Editing a minibinder against a Psychrobacter GIY-YIG nuclease family protein

A phenylalanine set in a loop, between a lysine and a valine, is the most distinctive residue of this site on a GIY-YIG nuclease family protein from Psychrobacter. The binder modelled against it was a helical minibinder of 87 residues. All the structures and binding effects here came from computation, and none was measured.

Target sequence: MANNDGYIYILTNKFVPNIYKIGYTKRNPIERAKEISRATGVAGEWKVSRDWPVTEAYQTEQYIFAEFKSYRLDKKGEMFDFQGKGVEYVIKKMDNLLLKKQQKLKDYIDKLNKEKIEVQNRN

Starting binder: MKTKKELIKEFKKVAKSAKKRGKINEKEFKSLVRELEEIIKEGPSEKSEKRVEKLFKKARKAGFSRKELAKIALFVLEGLKLAAQQQ

In silico complex, binder last:
Amino acid sequence: MANNDGYIYILTNKFVPNIYKIGYTKRNPIERAKEISRATGVAGEWKVSRDWPVTEAYQTEQYIFAEFKSYRLDKKGEMFDFQGKGVEYVIKKMDNLLLKKQQKLKDYIDKLNKEKIEVQNRN
Amino acid sequence: MKTKKELIKEFKKVAKSAKKRGKINEKEFKSLVRELEEIIKEGPSEKSEKRVEKLFKKARKAGFSRKELAKIALFVLEGLKLAAQQQ
């Protein structure tokens, strides 16, 4: 895995339905969920509902938190409430958000490569 | 570790603060406290999951702040943990 790559994850807990933890990890998302469960005093209650391998995991998390700011319950707790909607709604929103970010990065890289080719062809 | 009584007492402080700010009236305050008490008494179950959903619907409708909702979530999780340990 490249130095800045990792996973974005959504965690669910059956005892607080429709409240989600969203974050990133460079490690195994399942192991990260275990750490979070121990740190919150509720061992094993947070489960990975979905993860996404991403490039620039920290930057991607910052982008997600900015886009989901209105749903964030706590600046430090990384808990989210999407107006009571279920996890499948949140997964769909995340899918769309990450696809949009991916396309922006791809477009930028394609532009840079095109400019390099044009310079090389002048020689 | 907090007891069930101590946890309810701390939740009452949050709900009382919301009442003083005009977010809920006395009837709504008592209803929120009762929901949490029944969640903790029931412990982890389908019944308590439905009661938690009801509790959060009431709190969202009343306009509880993000910080207050986060505290309520932590109270619920700790209360259910305590109830499970006594089963």

At the start, the binder's Pro44 and Leu80 lay against that phenylalanine, target Phe15. Its third helix ran past target Lys14, Ile19 and Asp81, and its fourth past Ser70, Asp74, Val16 and Gly41. Each design was made from the best one so far, which I call the template.

The first design changed Arg60 to His in the third helix, where the arginine formed a salt bridge with target Asp81 and rested on Gly84. In the model, this left the binder about as sticky toward the target as before, and it was not kept. His60 found no steady partner, but the binder shifted and its Leu77 picked up target Trp46 and Met79. That packing may have made up for the lost charge pair.

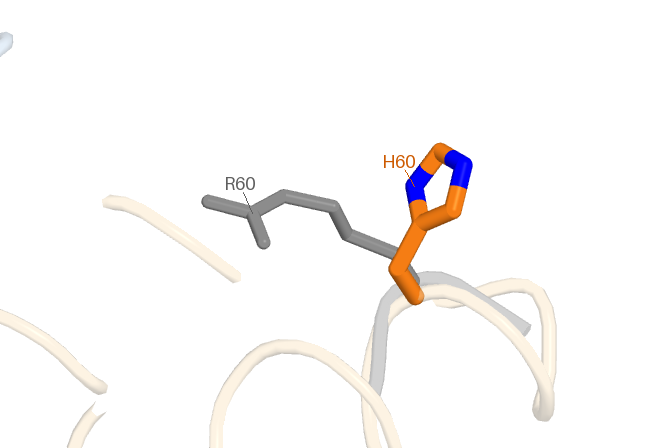
Arg60 to His, with the old binder overlaid on the new pose, the old side chain gray and the new one orange; target residues, blue in these close-ups, are too distant to appear here. Throughout, dashed lines are the polar contacts of just the one model drawn; the description keeps to bonds found in a majority of the models.

The next edit was Ala70 to Phe in the fourth helix, where the alanine sat against target Asp74. The predicted effect was that binding got far stronger, and this became the template. Phe70 kept Asp74 and also reached target Leu73 and Met79. The ring probably covered a hydrophobic patch that a methyl group was too short to bury.

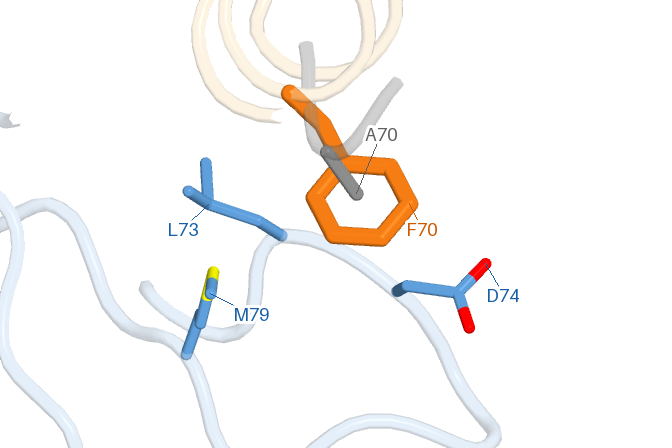
Ala70 to Phe, with target Leu73, Asp74 and Met79.

Pro44 to Leu, Ser45 to Asn and Glu49 to Asp came together. In the binder loop before the third helix, Pro44 lay on target Phe15 and Ala43 and Ser45 grazed Phe15, while Glu49, in the helix, touched Lys14 and Phe15. So edited, the binder was expected to bind far less strongly, and the template stayed. It could no longer be placed reliably on the target. Losing the rigid proline may have loosened the loop, and aspartate suits a helix less than glutamate does, but the edits cannot be separated.

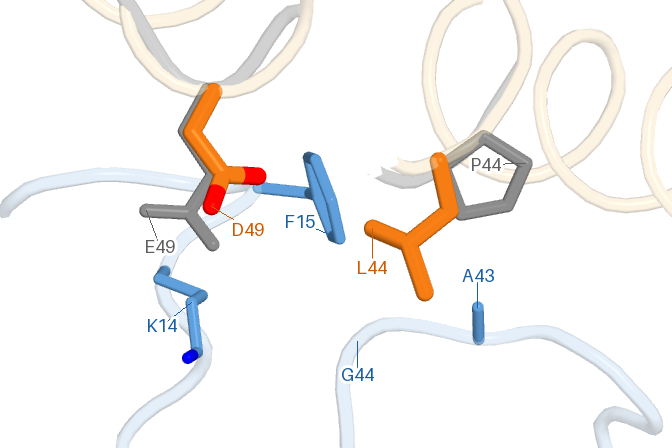
Glu49 to Asp and Pro44 to Leu, overlaid on the template's pose, with target Lys14, Phe15, Ala43 and Gly44.

Lys57 to Ser shortened a third-helix residue that had no lasting contact with the target. Compared with the template, it produced roughly equivalent predicted binding and was left behind. The serine found no partner either, and although binder Ala73 settled on target Val16, position 57 seemed to matter little to the interface.

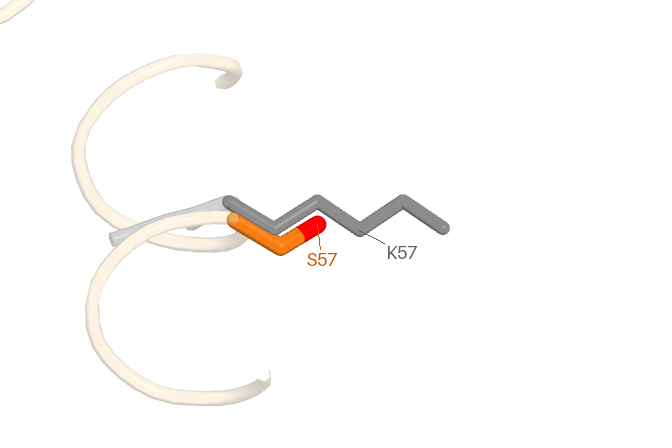
Lys57 to Ser, with no target residue near enough to draw.

Arg60 to Asn replaced the residue that still paired with target Asp81 and touched Gly84. In the calculation, this made the binder far less sticky, and it was dropped. No dependable bound arrangement emerged. Asparagine is short and neutral, so it could not preserve the salt bridge, and presumably nothing compensated as the shift seen with histidine may have done in the starting binder.

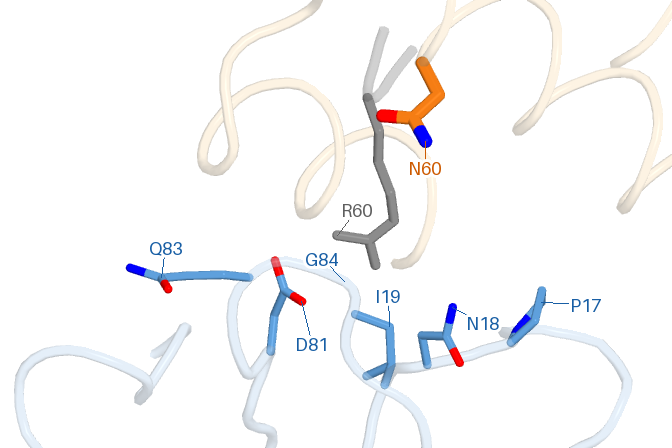
Arg60 to Asn, with target Pro17, Asn18, Ile19, Asp81, Gln83 and Gly84.

Arg51 to Tyr altered another third-helix position with no steady partner on the target. The computed effect was that binding got stronger, and Tyr51 joined Phe70 in the template. The tyrosine made no steady contact either, so the contacts do not explain the gain. An effect on the binder's own fold is possible.

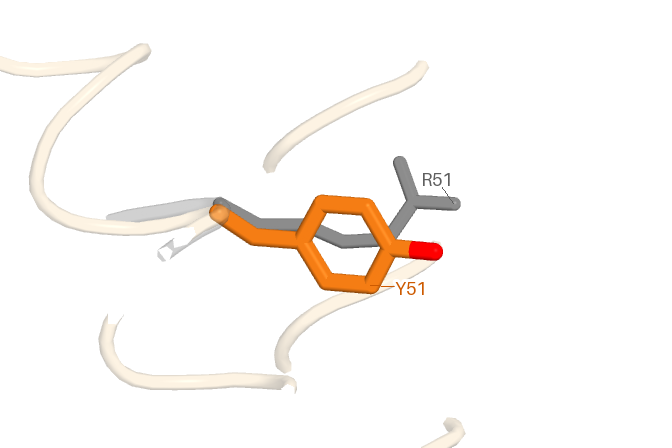
Arg51 to Tyr, with no target residue within drawing distance.

The next design combined Glu49 to Asp, Glu53 to Tyr and Phe70 to Trp. Glu49 lay against target Lys14 and Phe15, Glu53 a turn along brushed Pro17, and Phe70 covered Leu73, Asp74 and Met79. With these edits the binder was predicted to bind far less strongly, and none was retained. The model gave no trustworthy placement. Tryptophan may have been too bulky for the patch, though either of the other edits could have been responsible.

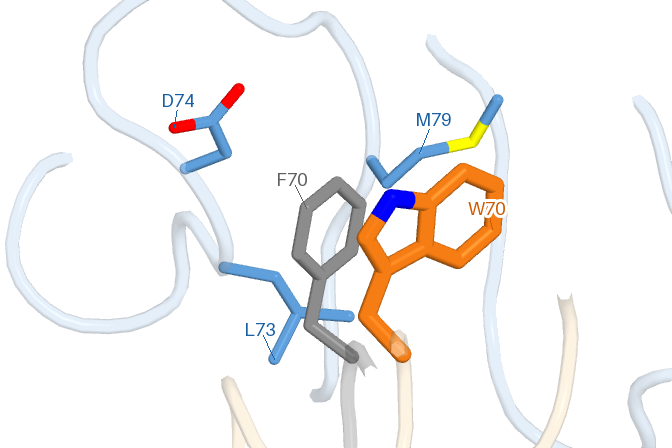
Phe70 to Trp, with target Leu73, Asp74 and Met79.

Leu77 to Arg changed the fourth-helix residue resting on target Val16. Against the template, it produced far looser modelled binding and was discarded. The binder had no well-defined position on the target. The surroundings, including target Val16, Trp46 and Met79, are largely hydrophobic, and burying a charge there would probably be costly.

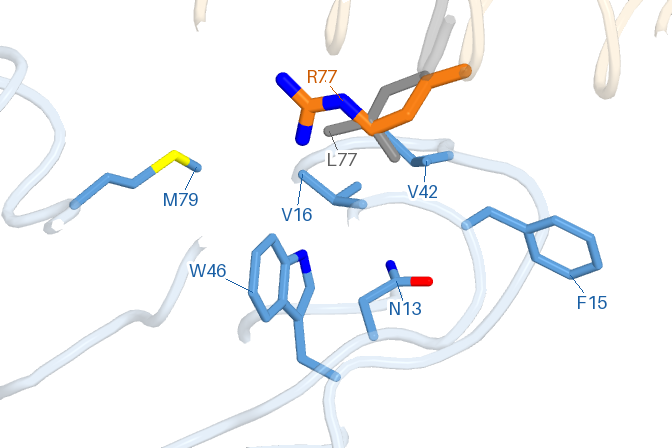
Leu77 to Arg, with target Asn13, Phe15, Val16, Val42, Trp46 and Met79.

One turn further along, Leu80 to Glu replaced a leucine lying on target Phe15. In the prediction, this rendered the binder far less sticky, so the leucine stayed. The binder took a different pose, in which Glu80 formed a salt bridge with target Lys104 and both hydrogen bonded to and leaned on Tyr108. A carboxylate is a poor cover for a phenyl ring, and the new polar contacts apparently did not repay the loss of the original fit.

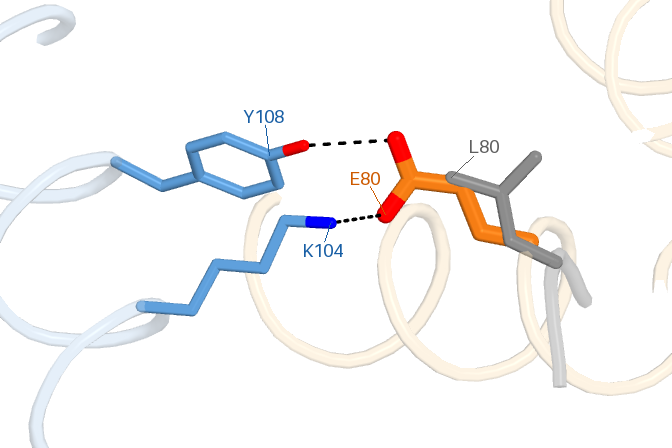
Leu80 to Glu, with the old binder overlaid on the new pose beside target Lys104 and Tyr108.

Leu74 to Ile was an edit at a fourth-helix position with no persistent target contact. The expected effect was that binding got neither clearly stronger nor weaker, and the template was unchanged. Ile74 only just reached target Met79, probably too lightly to count.

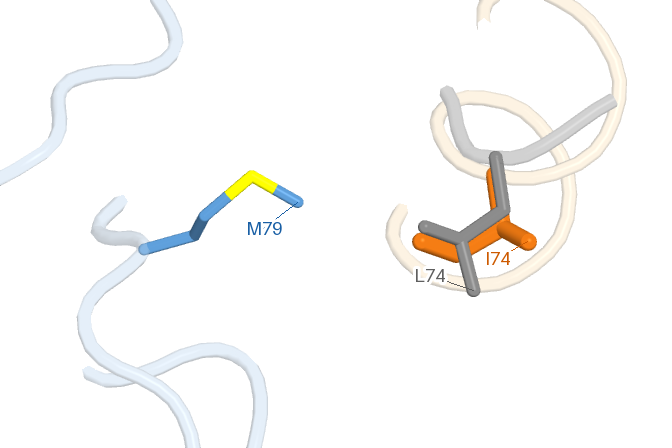
Leu74 to Ile, with target Met79.

Phe70 to Asp, Leu77 to Met and Leu80 to Glu were then made along the fourth helix. Phe70 had covered target Leu73, Asp74 and Met79, while Leu77 met Val16 and Leu80 met Phe15. Edited this way, the binder was computed to bind far less strongly, and the design was set aside. No convincing complex formed in the model. Acids now stood where hydrophobic packing had been, and Asp70 might also have repelled target Asp74. Glu80 had been very damaging alone, so this says little about methionine at 77.

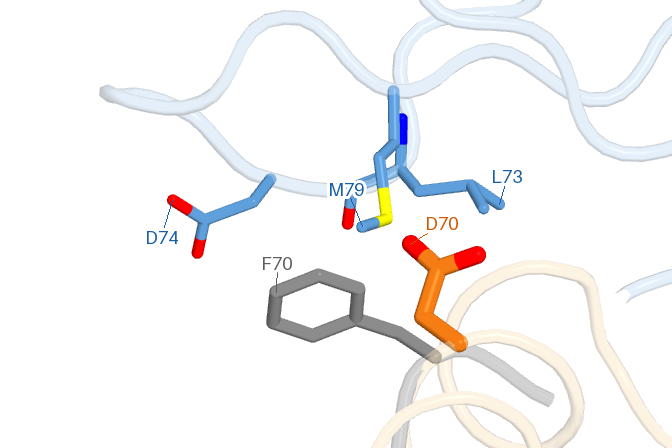
Phe70 to Asp, overlaid on the template's pose, with target Leu73, Asp74 and Met79.

Another design joined Glu46 to Asp, Arg66 to Gln and Leu69 to Ile. Glu46, early in the third helix, had no regular partner. In the fourth, Arg66 hydrogen bonded to the backbone of target Ser70 and lay against Ser70 and Leu73, while Leu69 skimmed Ile19 and Asp81. Compared with the template, the set produced tighter predicted binding, and all three edits were carried forward. Gln66 kept the hydrogen bond and the Leu73 contact, so neither required a positive charge. Ile69 touched what leucine had, Asp46 just reached target Lys14, and binder Glu49 came off Phe15. These small changes do not identify the source of the gain.

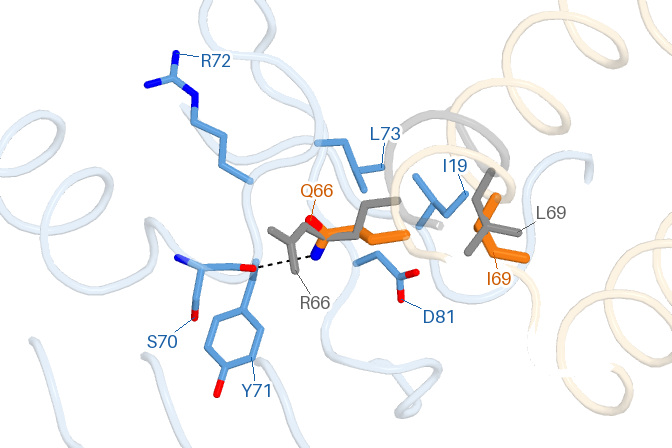
Arg66 to Gln and Leu69 to Ile, with target Ile19, Ser70, Tyr71, Arg72, Leu73 and Asp81.

Glu49 to Asp, Val52 to Met and Ala73 to Leu all faced the target's phenylalanine loop. From the third helix, Glu49 touched Lys14 and Val52 touched Phe15 and Pro17, and from the fourth, Ala73 touched Val16. In the model, the edits made the binder far less sticky, and they were not kept. The pose changed, with Asp49 against target Phe15, Val42 and Ala43 and hydrogen bonded to the Ala43 backbone. Met52 lay on Phe15 and Ala43, and Leu73 on Val16 and Trp46. The larger side chains may have crowded the loop out of its place. Every design with Asp49 fared badly, but that edit was never tried alone.

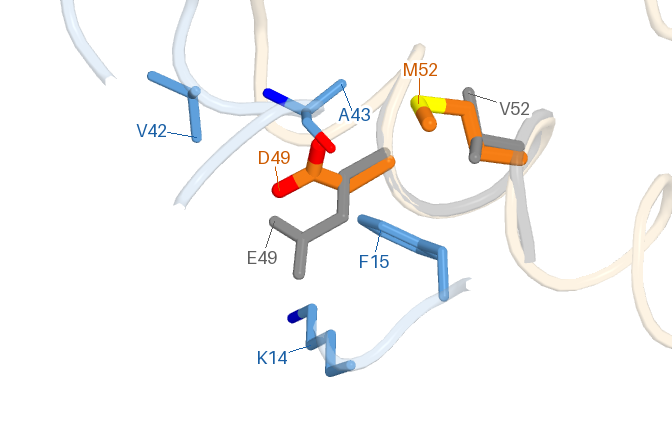
Val52 to Met and Glu49 to Asp, with the old binder overlaid on the new pose beside target Lys14, Phe15, Val42 and Ala43.

Leu80 to Gly removed a side chain that lay on target Phe15. The predicted effect was that binding got weaker, and the template stood. Gly80 merely grazed target Ala43, although binder Ser48 now met Phe15 and Lys81 met Gly41. Glycine can destabilize a helix, but taken with the glutamate result, this suggests that hydrophobic cover for Phe15 mattered at this position.

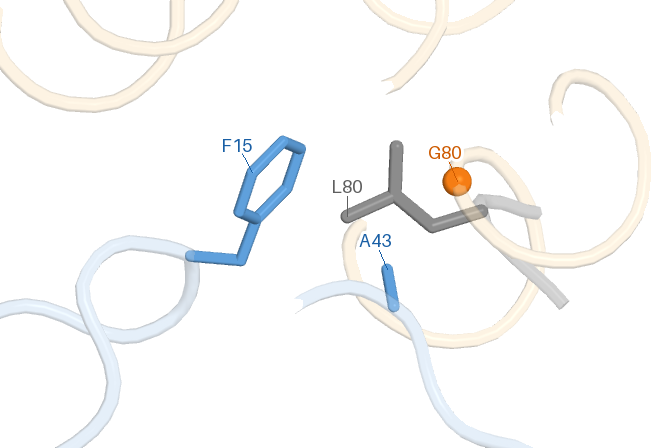
Leu80 to Gly, with target Phe15 and Ala43.

Next came Glu49 to Ala, Val52 to Ala and Lys81 to Ala. Glu49 rested on target Lys14 and Val52 on Phe15 and Pro17, while Lys81, in the fourth helix, brushed Thr40 and Val42. With these edits the binder was expected to bind more strongly, and it became the template. Ala49 touched both Lys14 and Phe15, Ala52 kept Phe15 alone, and Ala81 kept the light contacts of the lysine. Elsewhere, binder Asp46 formed a salt bridge with target Lys14, and Val76 met Val16. Smaller side chains plausibly let the target loop seat more closely, though no single alanine can take the credit.

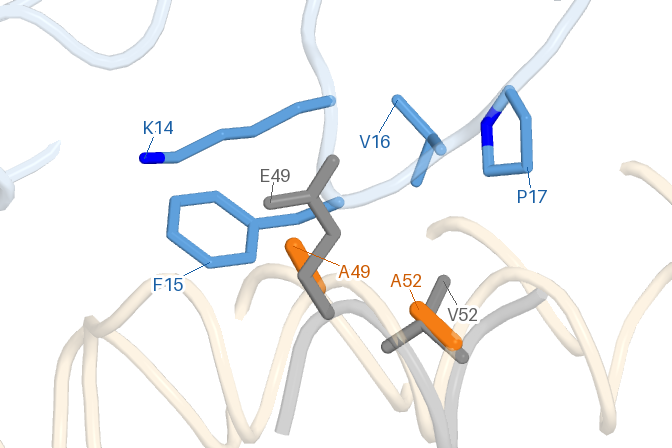
Val52 to Ala and Glu49 to Ala, with target Lys14, Phe15, Val16 and Pro17.

Arg60 to Ser returned to the arginine bridging to target Asp81 and lying on Gly84. Relative to the template, it produced far looser computed binding, and the arginine stayed. Ser60 held no stable contact with the target. As with asparagine, the likely cause was a salt bridge lost without compensation.

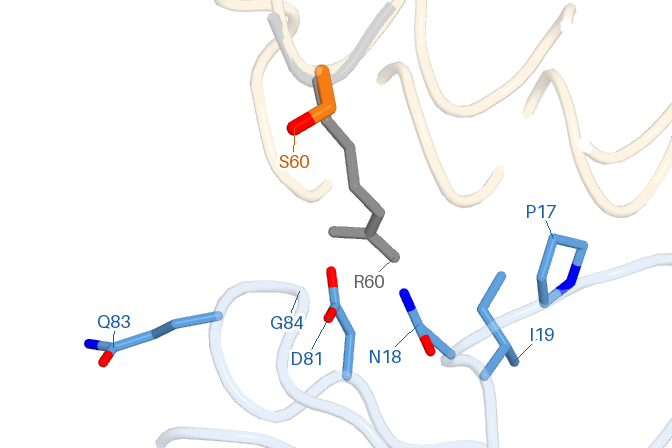
Arg60 to Ser, with target Pro17, Asn18, Ile19, Asp81, Gln83 and Gly84.

Ala52 to Arg put a long, charged side chain where a methyl group met target Phe15. In the calculation, this left the binder far less sticky, and it was not adopted. Arg52 still touched Phe15 and hydrogen bonded to the backbone of target Lys14, and binder Arg60 gained a hydrogen bond to the backbone of Pro17. However, binder Ala49 lost Lys14 and Phe15, and Pro44 lost Val42. The arginine seems to have wedged apart the neighbouring packing, which fits the poor showing of the design containing Met52.

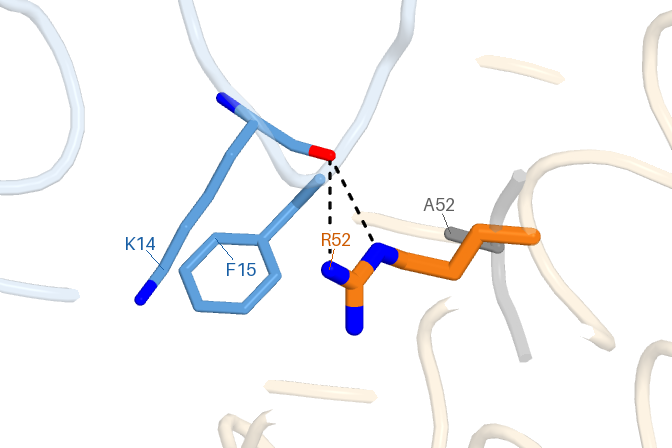
Ala52 to Arg, with target Lys14 and Phe15.

Ala49 to Leu, Lys58 to Met and Leu77 to Phe were tried together. Ala49 sat on target Lys14 and Phe15, Lys58 in the same helix had no steady partner, and Leu77 sat on Val16. The modelled effect was that binding got weaker, and the template was retained. Leu49 kept the alanine's partners, Met58 found none, Phe77 added target Trp46, and binder Ile69 settled on Ile19. But the salt bridge from Asp46 to target Lys14 disappeared, as did the contact of Val76 with Val16. Extra bulk at 49 or 77 may have undone the close seating.

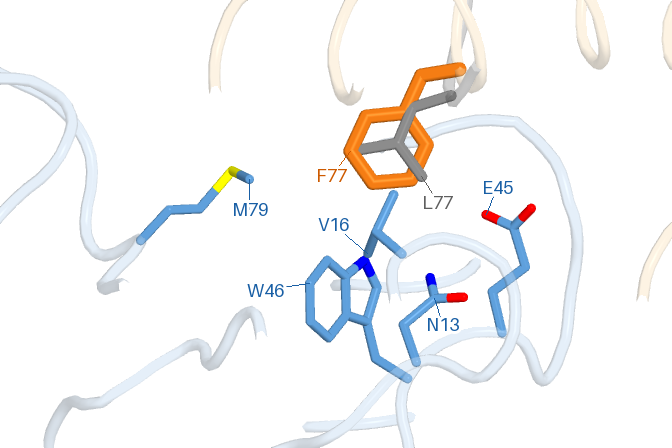
Leu77 to Phe, with target Asn13, Val16, Glu45, Trp46 and Met79.

Phe56 to Val changed a third-helix ring that spanned target Val16, Pro17 and Ile19. So edited, the binder was predicted to bind far less strongly, and the phenylalanine stayed. Val56 reached only Pro17. Binder Glu53 also came onto Pro17, while Pro44 lost Phe15. Valine was probably too small to cover this hydrophobic stretch, and its branched side chain is also less suited to a helix.

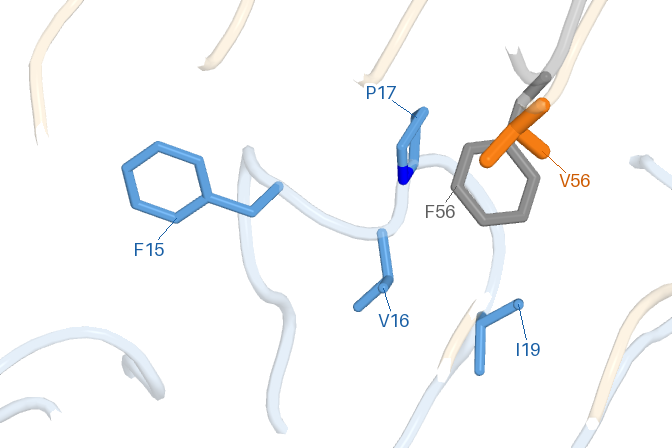
Phe56 to Val, with target Phe15, Val16, Pro17 and Ile19.

The best design overall was the template that took the three alanines. It carried Glu46 to Asp, Glu49 to Ala, Arg51 to Tyr, Val52 to Ala, Arg66 to Gln, Leu69 to Ile, Ala70 to Phe and Lys81 to Ala. It was predicted to bind far better than the starting binder, with a confidently modelled interface.

Final binder: MKTKKELIKEFKKVAKSAKKRGKINEKEFKSLVRELEEIIKEGPSDKSAKYAEKLFKKARKAGFSQKEIFKIALFVLEGLALAAQQQ

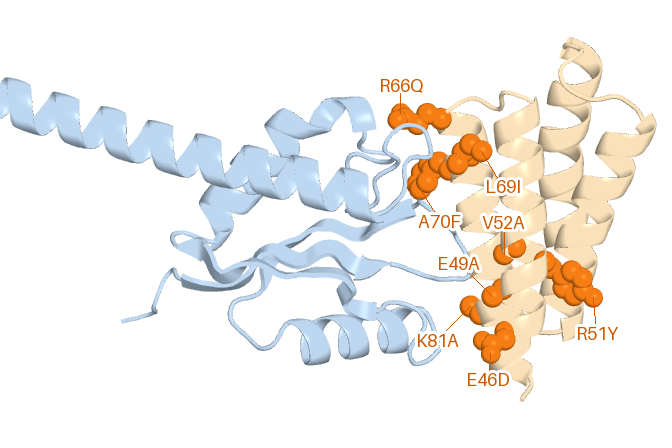
The whole final complex, with the target pale blue, the binder pale orange and the side chains that differ from the start as orange spheres.

For this target, the predictions favor a close, hydrophobic fit around the stretch from Phe15 to Ile19. The binder supplied it with Pro44 and Leu80 on Phe15, Val76 on Phe15 and Val16, Ala73 and Leu77 on Val16, and the large ring of Phe56 across Val16, Pro17 and Ile19. They favor small side chains at binder positions 49 and 52, although the evidence for 49 came only from combined edits. They also favor phenylalanine at 70 over target Leu73 and Met79, the clearest gain from a single edit.

Around that core, the favored polar contacts are Arg60 with target Asp81 and, less certainly, Asp46 with target Lys14 and a hydrogen bond from position 66 to the backbone of target Ser70. Binder Tyr51 was favored too, for no reason visible at the interface. The predictions argue against charge at 77 or 80, glycine at 80, a long side chain at 52, a small one at 56, and short polar replacements for Arg60. They also argue against new hydrogen bonds or salt bridges that come at the cost of the packing around target Phe15.